The target is UPF0102 protein GCM10025791_07840 from Halioxenophilus, possibly a single domain of it.

Target sequence: MSLIKRFGLRRKAPVDTEVDTIKTGAQAEEFACHYLIRHKHTIVDRNWRCRRGEIDIIAKAPDSLIFVEVKFRSRQDYGTASEMVSASKQAKLINAAQHYLAKHPRYLNQPCRFDLFALQYDTNQTLQINWLKNAFTTS

Starting minibinder sequence: SKKEKEKDLKELLKILKIMKKFMKKKGASKKELKAIEKLIKIVKGKKPTEEIEDAYIDLREESGEISNEFYLEKDKILQ

This is the structural model for those sequences.
Amino acid sequence: MSLIKRFGLRRKAPVDTEVDTIKTGAQAEEFACHYLIRHKHTIVDRNWRCRRGEIDIIAKAPDSLIFVEVKFRSRQDYGTASEMVSASKQAKLINAAQHYLAKHPRYLNQPCRFDLFALQYDTNQTLQINWLKNAFTTS
Amino acid sequence: SKKEKEKDLKELLKILKIMKKFMKKKGASKKELKAIEKLIKIVKGKKPTEEIEDAYIDLREESGEISNEFYLEKDKILQ
Repeated sequence: MSLIKRFGLRRKAPVDTEVDTIKTGAQAEEFACHYLIRHKHTIVDRNWRCRRGEIDIIAKAPDSLIFVEVKFRSRQDYGTASEMVSASKQAKLINAAQHYLAKHPRYLNQPCRFDLFALQYDTNQTLQINWLKNAFTTS
Repeated sequence: SKKEKEKDLKELLKILKIMKKFMKKKGASKKELKAIEKLIKIVKGKKPTEEIEDAYIDLREESGEISNEFYLEKDKILQ
């Protein structure tokens, strides 16, 4: 796997991607960024990494900082939001977010939350968009 | 292959130079600029993949607001 792909720096489709063209996790992340921007969120960073984990998207709403996990499934293999992100992955995301906040103290006193942005094709090959706000908590 | 690695490193170097430019525009700290400059030097020197990965993680831990504008511009420039 190339370093560019590992770093999340791979060339991606334009932000206004048609629903039926999403086939990869990288395309799903691009779609999620565009969707968040359309819904009046600002993208602070993408594919942020530290030794404790990684964060797909860091976004800002008017009143909160949002750590977003993007999930894409090409098949109908449904579960609840908590079942789509394992406890291990949730812990890694929480640890990464804590590290991010320690490095960027201007956000320390700001409310934050963890969202799941789920994209999945249904049986009719229609893309289902499920943006689950507060999909899990730190406590 | 060695040929594929050299292609990847050349493209990565272009991306990192764009990233440095955007970091400067956003008022990146001396620490952040040192981290990207170190990574660029390591990539130019064609160091082992593990060393490049370590330096990239070090950079990302120091930086945290490489905005969506960078990603959009990078994709357009590298067409």

All structures and outcomes here come from computational prediction, and none has been checked by experiment.

## Design 1: R60S and L72F

Two substitutions alter the binder's third helix. R60 forms a salt bridge with target D45, hydrogen bonds with R46 and W48, and lies against W48 and R49, while binder L72 only grazes target E30. The pair is predicted to impair binding severely, so the starting sequence remains the template, the best design so far. No reliable complex emerges. Losing the arginine's polar network may contribute, but the two effects cannot be separated.

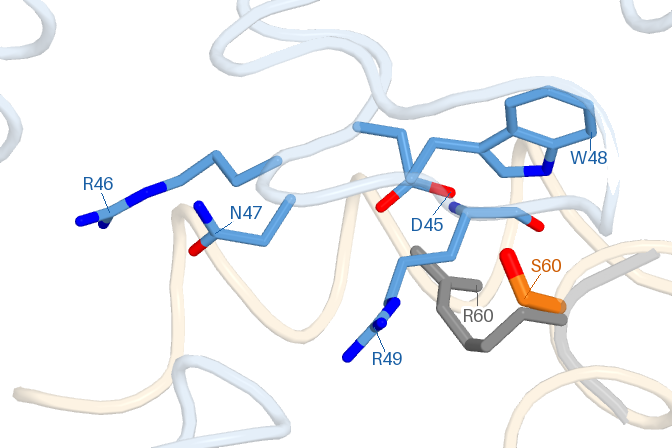
R60S overlaid on the earlier pose near target D45, R46 and W48, with the old side chain gray, the new one orange and target residues blue. Each close-up shows one of several predicted models, with close polar atoms joined by dashes; the text counts only contacts that most of the models share.

## Design 2: N68F

Binder N68, in helix 3, rests on target I43 and hydrogen bonds to R46. With phenylalanine here, the design ranks far lower and cannot be placed confidently. A bulky ring with no hydrogen bonding groups probably suits this partly polar site poorly.

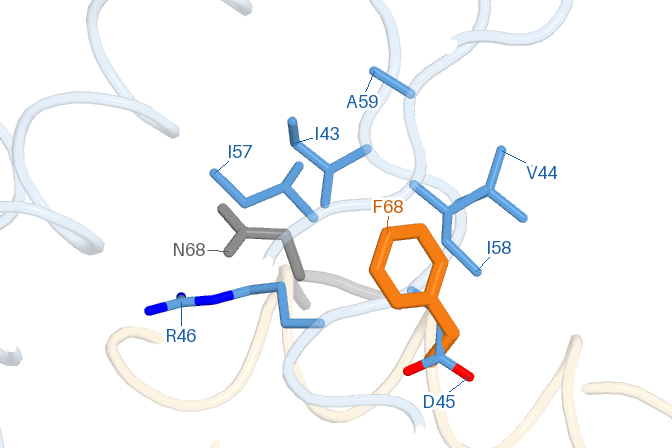
N68F overlaid on the earlier pose, near target I43, V44 and R46.

## Design 3: E11M

In the binder's first helix, E11 lies against target I4. Methionine is computed to be unfavorable. The binding arrangement becomes uncertain, leaving no contacts to explain why a more hydrophobic neighbor for isoleucine does not help.

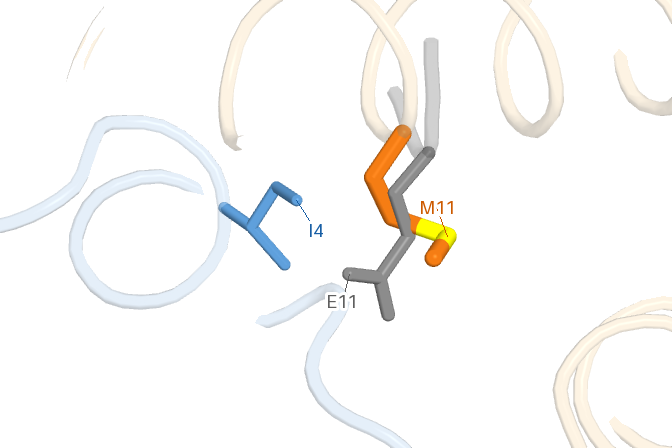
E11M beside target I4.

## Design 4: Y56W

Binder Y56, in helix 3, contacts target F7, L9 and R49 and hydrogen bonds to the F7 backbone. Tryptophan is predicted to improve binding, and Y56W enters the template.

W56 still covers target F7 and L9, but its hydrogen bond goes to the V44 backbone. The binder shifts: its I57 and D58 leave the target's C50 and R51 patch and, along with binder D54, engage target R106. The larger ring, with its differently placed donor, may favor this new seating.

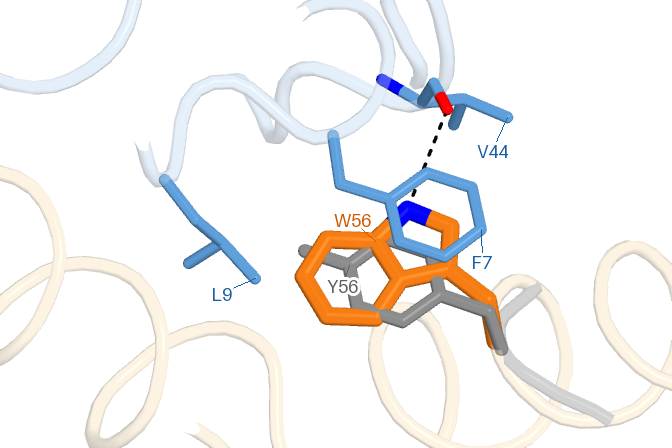
Y56W with target F7, L9 and V44, the old binder superimposed on the new pose.

## Design 5: L78M

Near the binder's C terminus, L78 makes only glancing contact with target L9 and R11. Predicted affinity is much lower with methionine, and no dependable pose is found. Such light contacts do not explain the loss; leucine may instead support the binder's own fold.

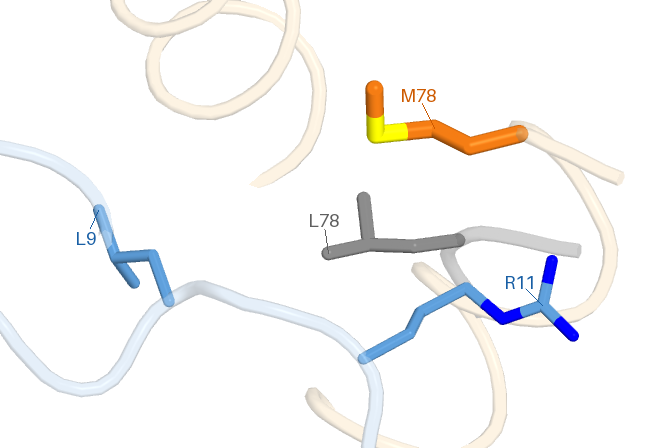
L78M overlaid on the earlier pose, beside target L9 and R11.

## Design 6: E61W and Y71F

In the template's third helix, E61 hydrogen bonds to target Y107. Binder Y71 touches target G8, C33 and I37 and hydrogen bonds to R46. The double substitution comes out behind in the prediction.

W61 lies against target K60, Y107 and Q110, and F71 against target G8, L9 and I37. Both hydrogen bonds disappear, as do contacts from binder D54 and I57 to target R106. The new packing may not repay these losses, though neither substitution can be singled out.

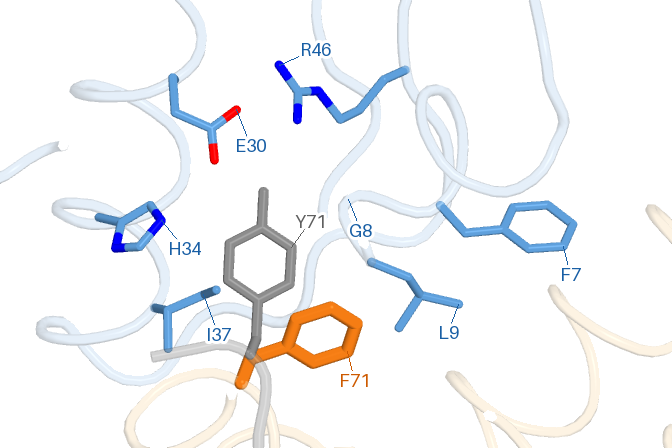
Y71F among target G8, L9, I37 and R46.

## Design 7: E11V

Binder E11, still against target I4, becomes valine. This design ranks far below the template. V11 keeps that contact, but the binder slides from target R106 back toward C50 and R51. Since methionine also loses, glutamate's charge or polarity may matter here in a way the local contact does not reveal.

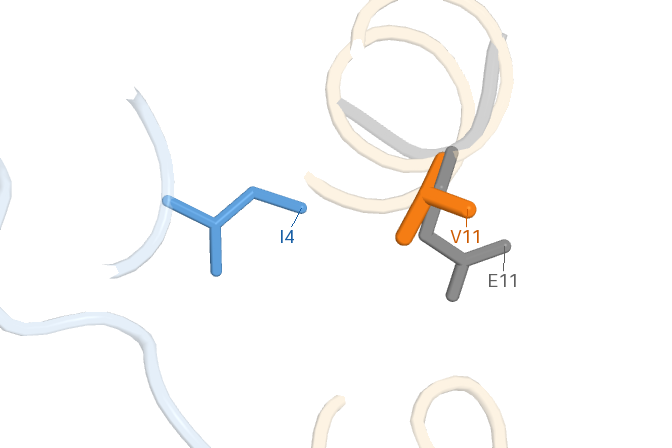
E11V beside target I4, the old binder superimposed on the new pose.

## Design 8: L78A

Alanine shortens binder L78, which brushes target L9 and R11. The substitution is computed to be strongly unfavorable, and the complex is poorly defined. With both a flexible and a small replacement faring badly, leucine's shape plausibly helps hold the end of helix 3 in place.

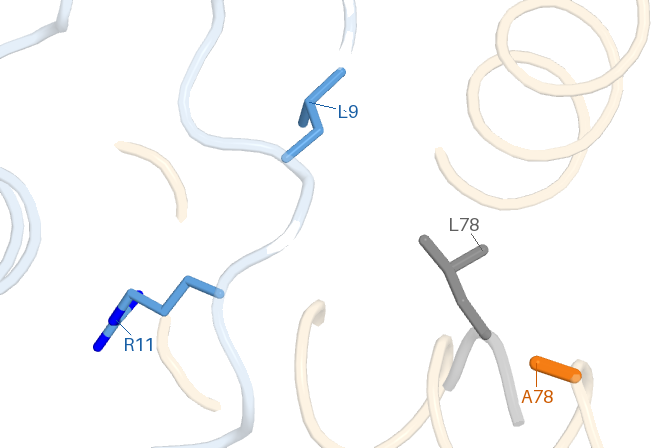
L78A near target L9 and R11.

## Design 9: L72K

In the template, binder L72 sits on H34 and I37 of a target helix. Lysine lowers predicted affinity sharply. K72 retains only target I37, while binder Y71 loses target C33 and R46, and binder K74 loses target L9. A charge on this hydrophobic contact seems to unsettle the neighboring stretch of helix 3.

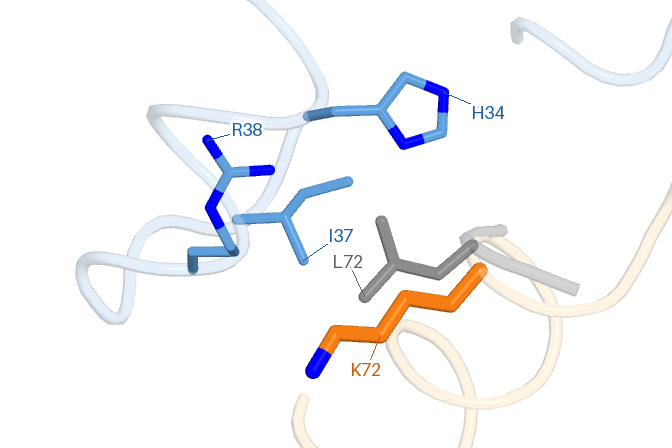
L72K facing target H34, I37 and R38.

## Design 10: W56L and I57V

Binder W56 covers target F7 and L9 and bonds to the V44 backbone, while binder I57 leans on target R106 and Y107. Shrinking both puts the design far behind in the prediction. L56 keeps only target F7, and V57 scarcely reaches the target. Reduced packing and the missing hydrogen bond are likely causes, with each substitution's share unknown.

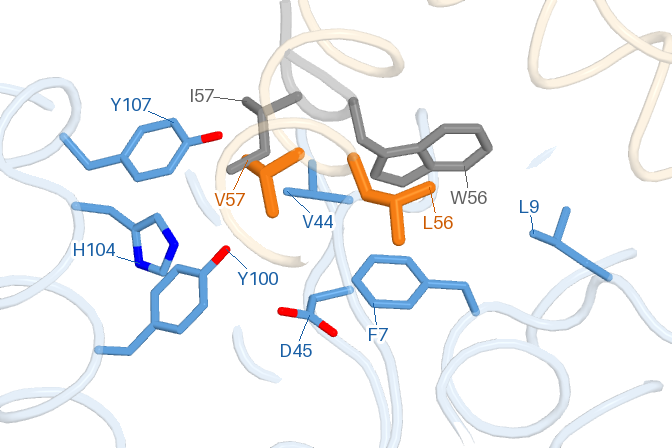
W56L and I57V with target F7, L9, V44 and Y107.

## Design 11: D8Y and I57P

Binder D8, in helix 1, lightly touches target S2 and I4, and binder I57 contacts target R106 and Y107. Together the substitutions leave predicted affinity about the same, and neither is kept.

Y8 rests on target S2 and L3, and P57 on target V44, D45 and H104. Binder E50 gains a salt bridge to target K103, but binder L12 and I52 lose target F7. The gains and losses may cancel.

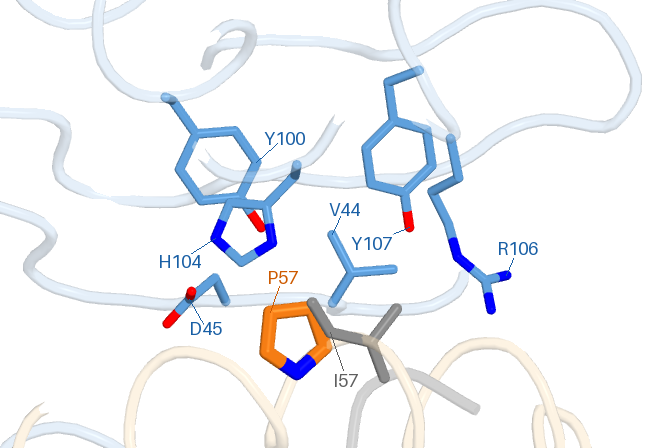
I57P among target V44, D45, H104 and R106.

## Design 12: E61M

Methionine replaces binder E61, the hydrogen bond partner of target Y107. The design ranks lower. M61 contacts target V44, K60 and Y107 without that bond, and binder I57 loses target R106. As in design 6, a carboxylate appears to suit this lysine and tyrosine neighborhood better than added hydrophobic surface.

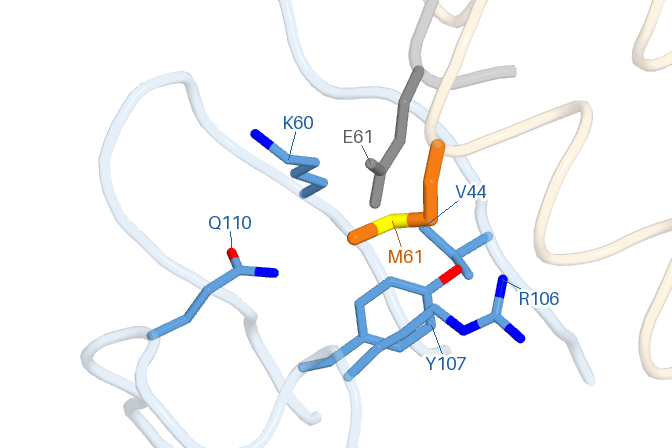
E61M near target V44, K60 and Y107.

## Design 13: K74S

Late in helix 3, binder K74 touches target G8 and L9 and forms a salt bridge with E30. Serine is computed to be roughly neutral, and the template keeps lysine. S74 hardly reaches the target, and binder D75 loses its bond to the target K12 backbone. These contacts apparently add little, perhaps because water competes for the polar groups.

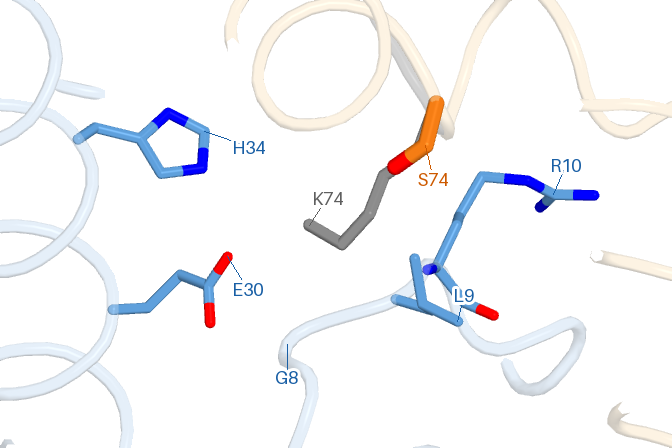
K74S with target G8, L9, R10 and E30.

## Design 14: G64Y

Binder G64, in helix 3, just skims target T42. Tyrosine is predicted to impair binding. Y64 lies against target K40 and T42 and bonds to the K40 and H41 backbone, but binder R60 loses its bond to target I43. Despite its new contacts, the ring may crowd a spot where the chains approach closely.

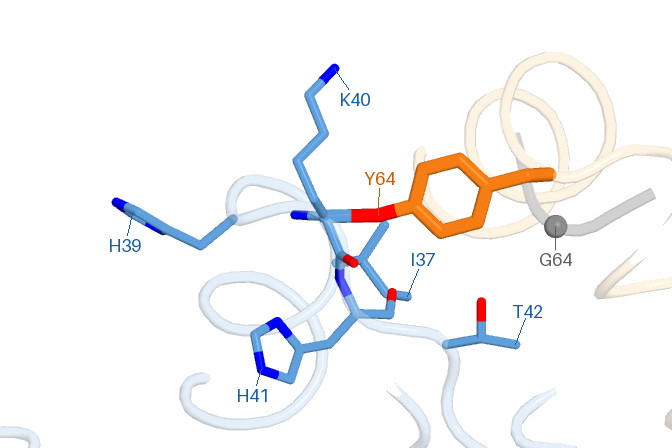
G64Y beside target K40, H41 and T42.

## Design 15: I57M

Binder I57, lying on target R106 and Y107, becomes methionine. The design ranks about level with the template and is not carried forward. M57 keeps both contacts and adds target V44, Y100 and H104. The cost of ordering a flexible side chain may offset its longer reach.

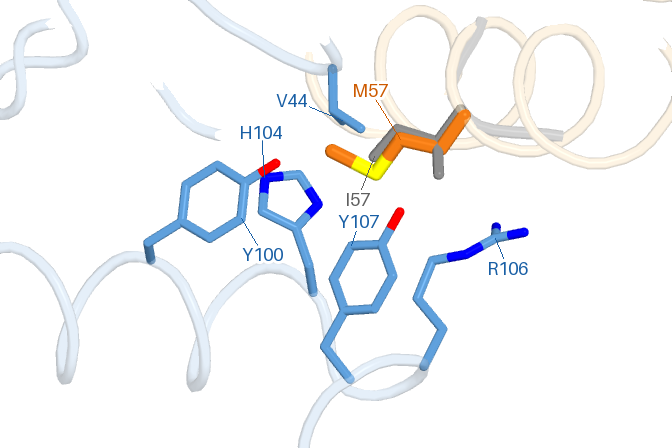
I57M among target V44, Y100, H104, R106 and Y107.

## Design 16: I57P

Proline replaces binder I57, the neighbor of target R106 and Y107, this time alone. Predicted affinity is higher, and I57P joins Y56W in the template.

P57 settles against target V44, D45 and H104. Binder E50 pairs with target K103 and binder E53 reaches target L3 and R6, although some contacts with target F7 and R106 go. Proline usually disturbs helices, but here its compact ring or a slight bend may improve the fit. The comparison with design 11 suggests that D8Y cancels this benefit.

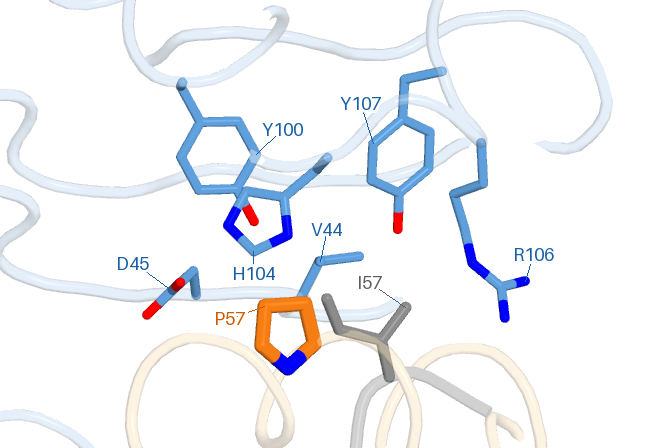
I57P with target V44, D45, H104 and Y107.

## Design 17: R60V

Binder R60 now lies along target I43 and V44 and hydrogen bonds to the I43 backbone. Valine comes out far behind in the prediction. V60 touches only target V44, and binder E62 loses its salt bridge to target R106. The short side chain probably gives up interactions that nothing in this design replaces.

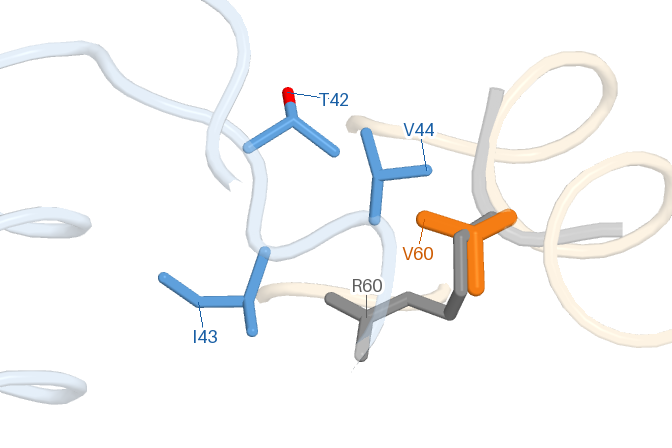
R60V beside target T42, I43 and V44.

## Design 18: R60V and S67T

Valine again replaces binder R60, which contacts target I43 and V44. Threonine replaces binder S67, a helix 3 residue with no consistent target contact. The pair comes out ahead in the prediction, and both are kept.

V60 again touches only target V44, and T67 has no lasting partner on the target. However, binder N68 and Y71 gain hydrogen bonds to the backbones of target I43 and F7, respectively, and binder F70 meets target L9. Some contacts go, including the bond from binder Y71 to target R46. Only S67T separates this design from design 17, so it accounts for the reversal, perhaps by adjusting how the helix lies. Its effect without R60V is untested.

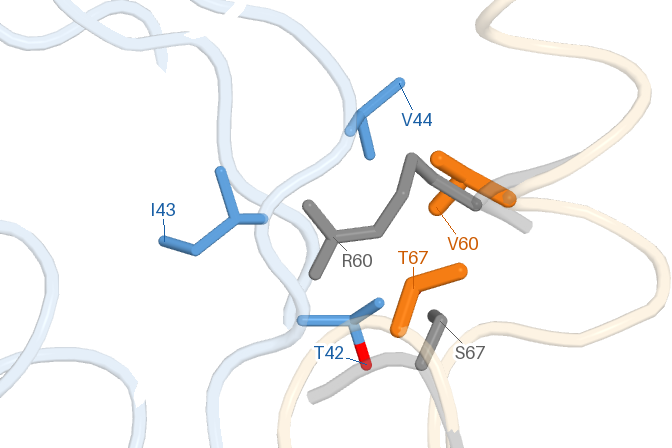
R60V and S67T with target T42, I43 and V44.

## What the predictions favor

Design 18 is the best overall. It carries Y56W, I57P, R60V and S67T, ranks far higher than the start, and has a confidently predicted interface.

Final sequence: SKKEKEKDLKELLKILKIMKKFMKKKGASKKELKAIEKLIKIVKGKKPTEEIEDAWPDLVEESGEITNEFYLEKDKILQ

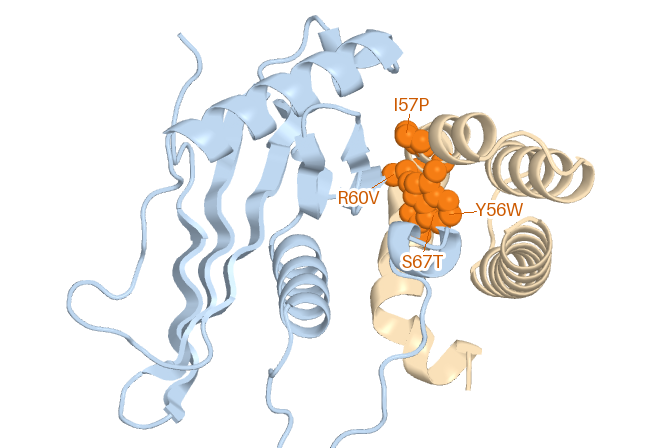
The final complex, with the target pale blue, the binder pale orange and side chains that differ from the start as orange spheres.

The predictions favor a hydrophobic center on helix 3: tryptophan at binder position 56 over target F7 and L9, proline at 57 against target H104, and leucine at 72 on target H34 and I37. Valine at 60, on target V44, is favored only alongside threonine at 67. Binder L12, I15 and I52 cover the target's L3, I4 and L9 patch, though these positions are untested.

Polar groups surround this center. Binder N68 and Y71 hydrogen bond to the target backbone, and acidic binder residues meet basic target ones: E50 and D54 with K103, E53 with R6, D58 with R106, and E61 with K60.

The predictions disfavor hydrophobic replacements at binder positions 11 and 61, bulky rings at 8, 64 and 68, lysine at 72, shrinking 56 and 57 together, and replacing L78 despite its slight contact. Position 74 tolerates serine. Extra contacts alone do not reliably raise predicted affinity, and each accepted step also rearranges contacts beyond the substituted site.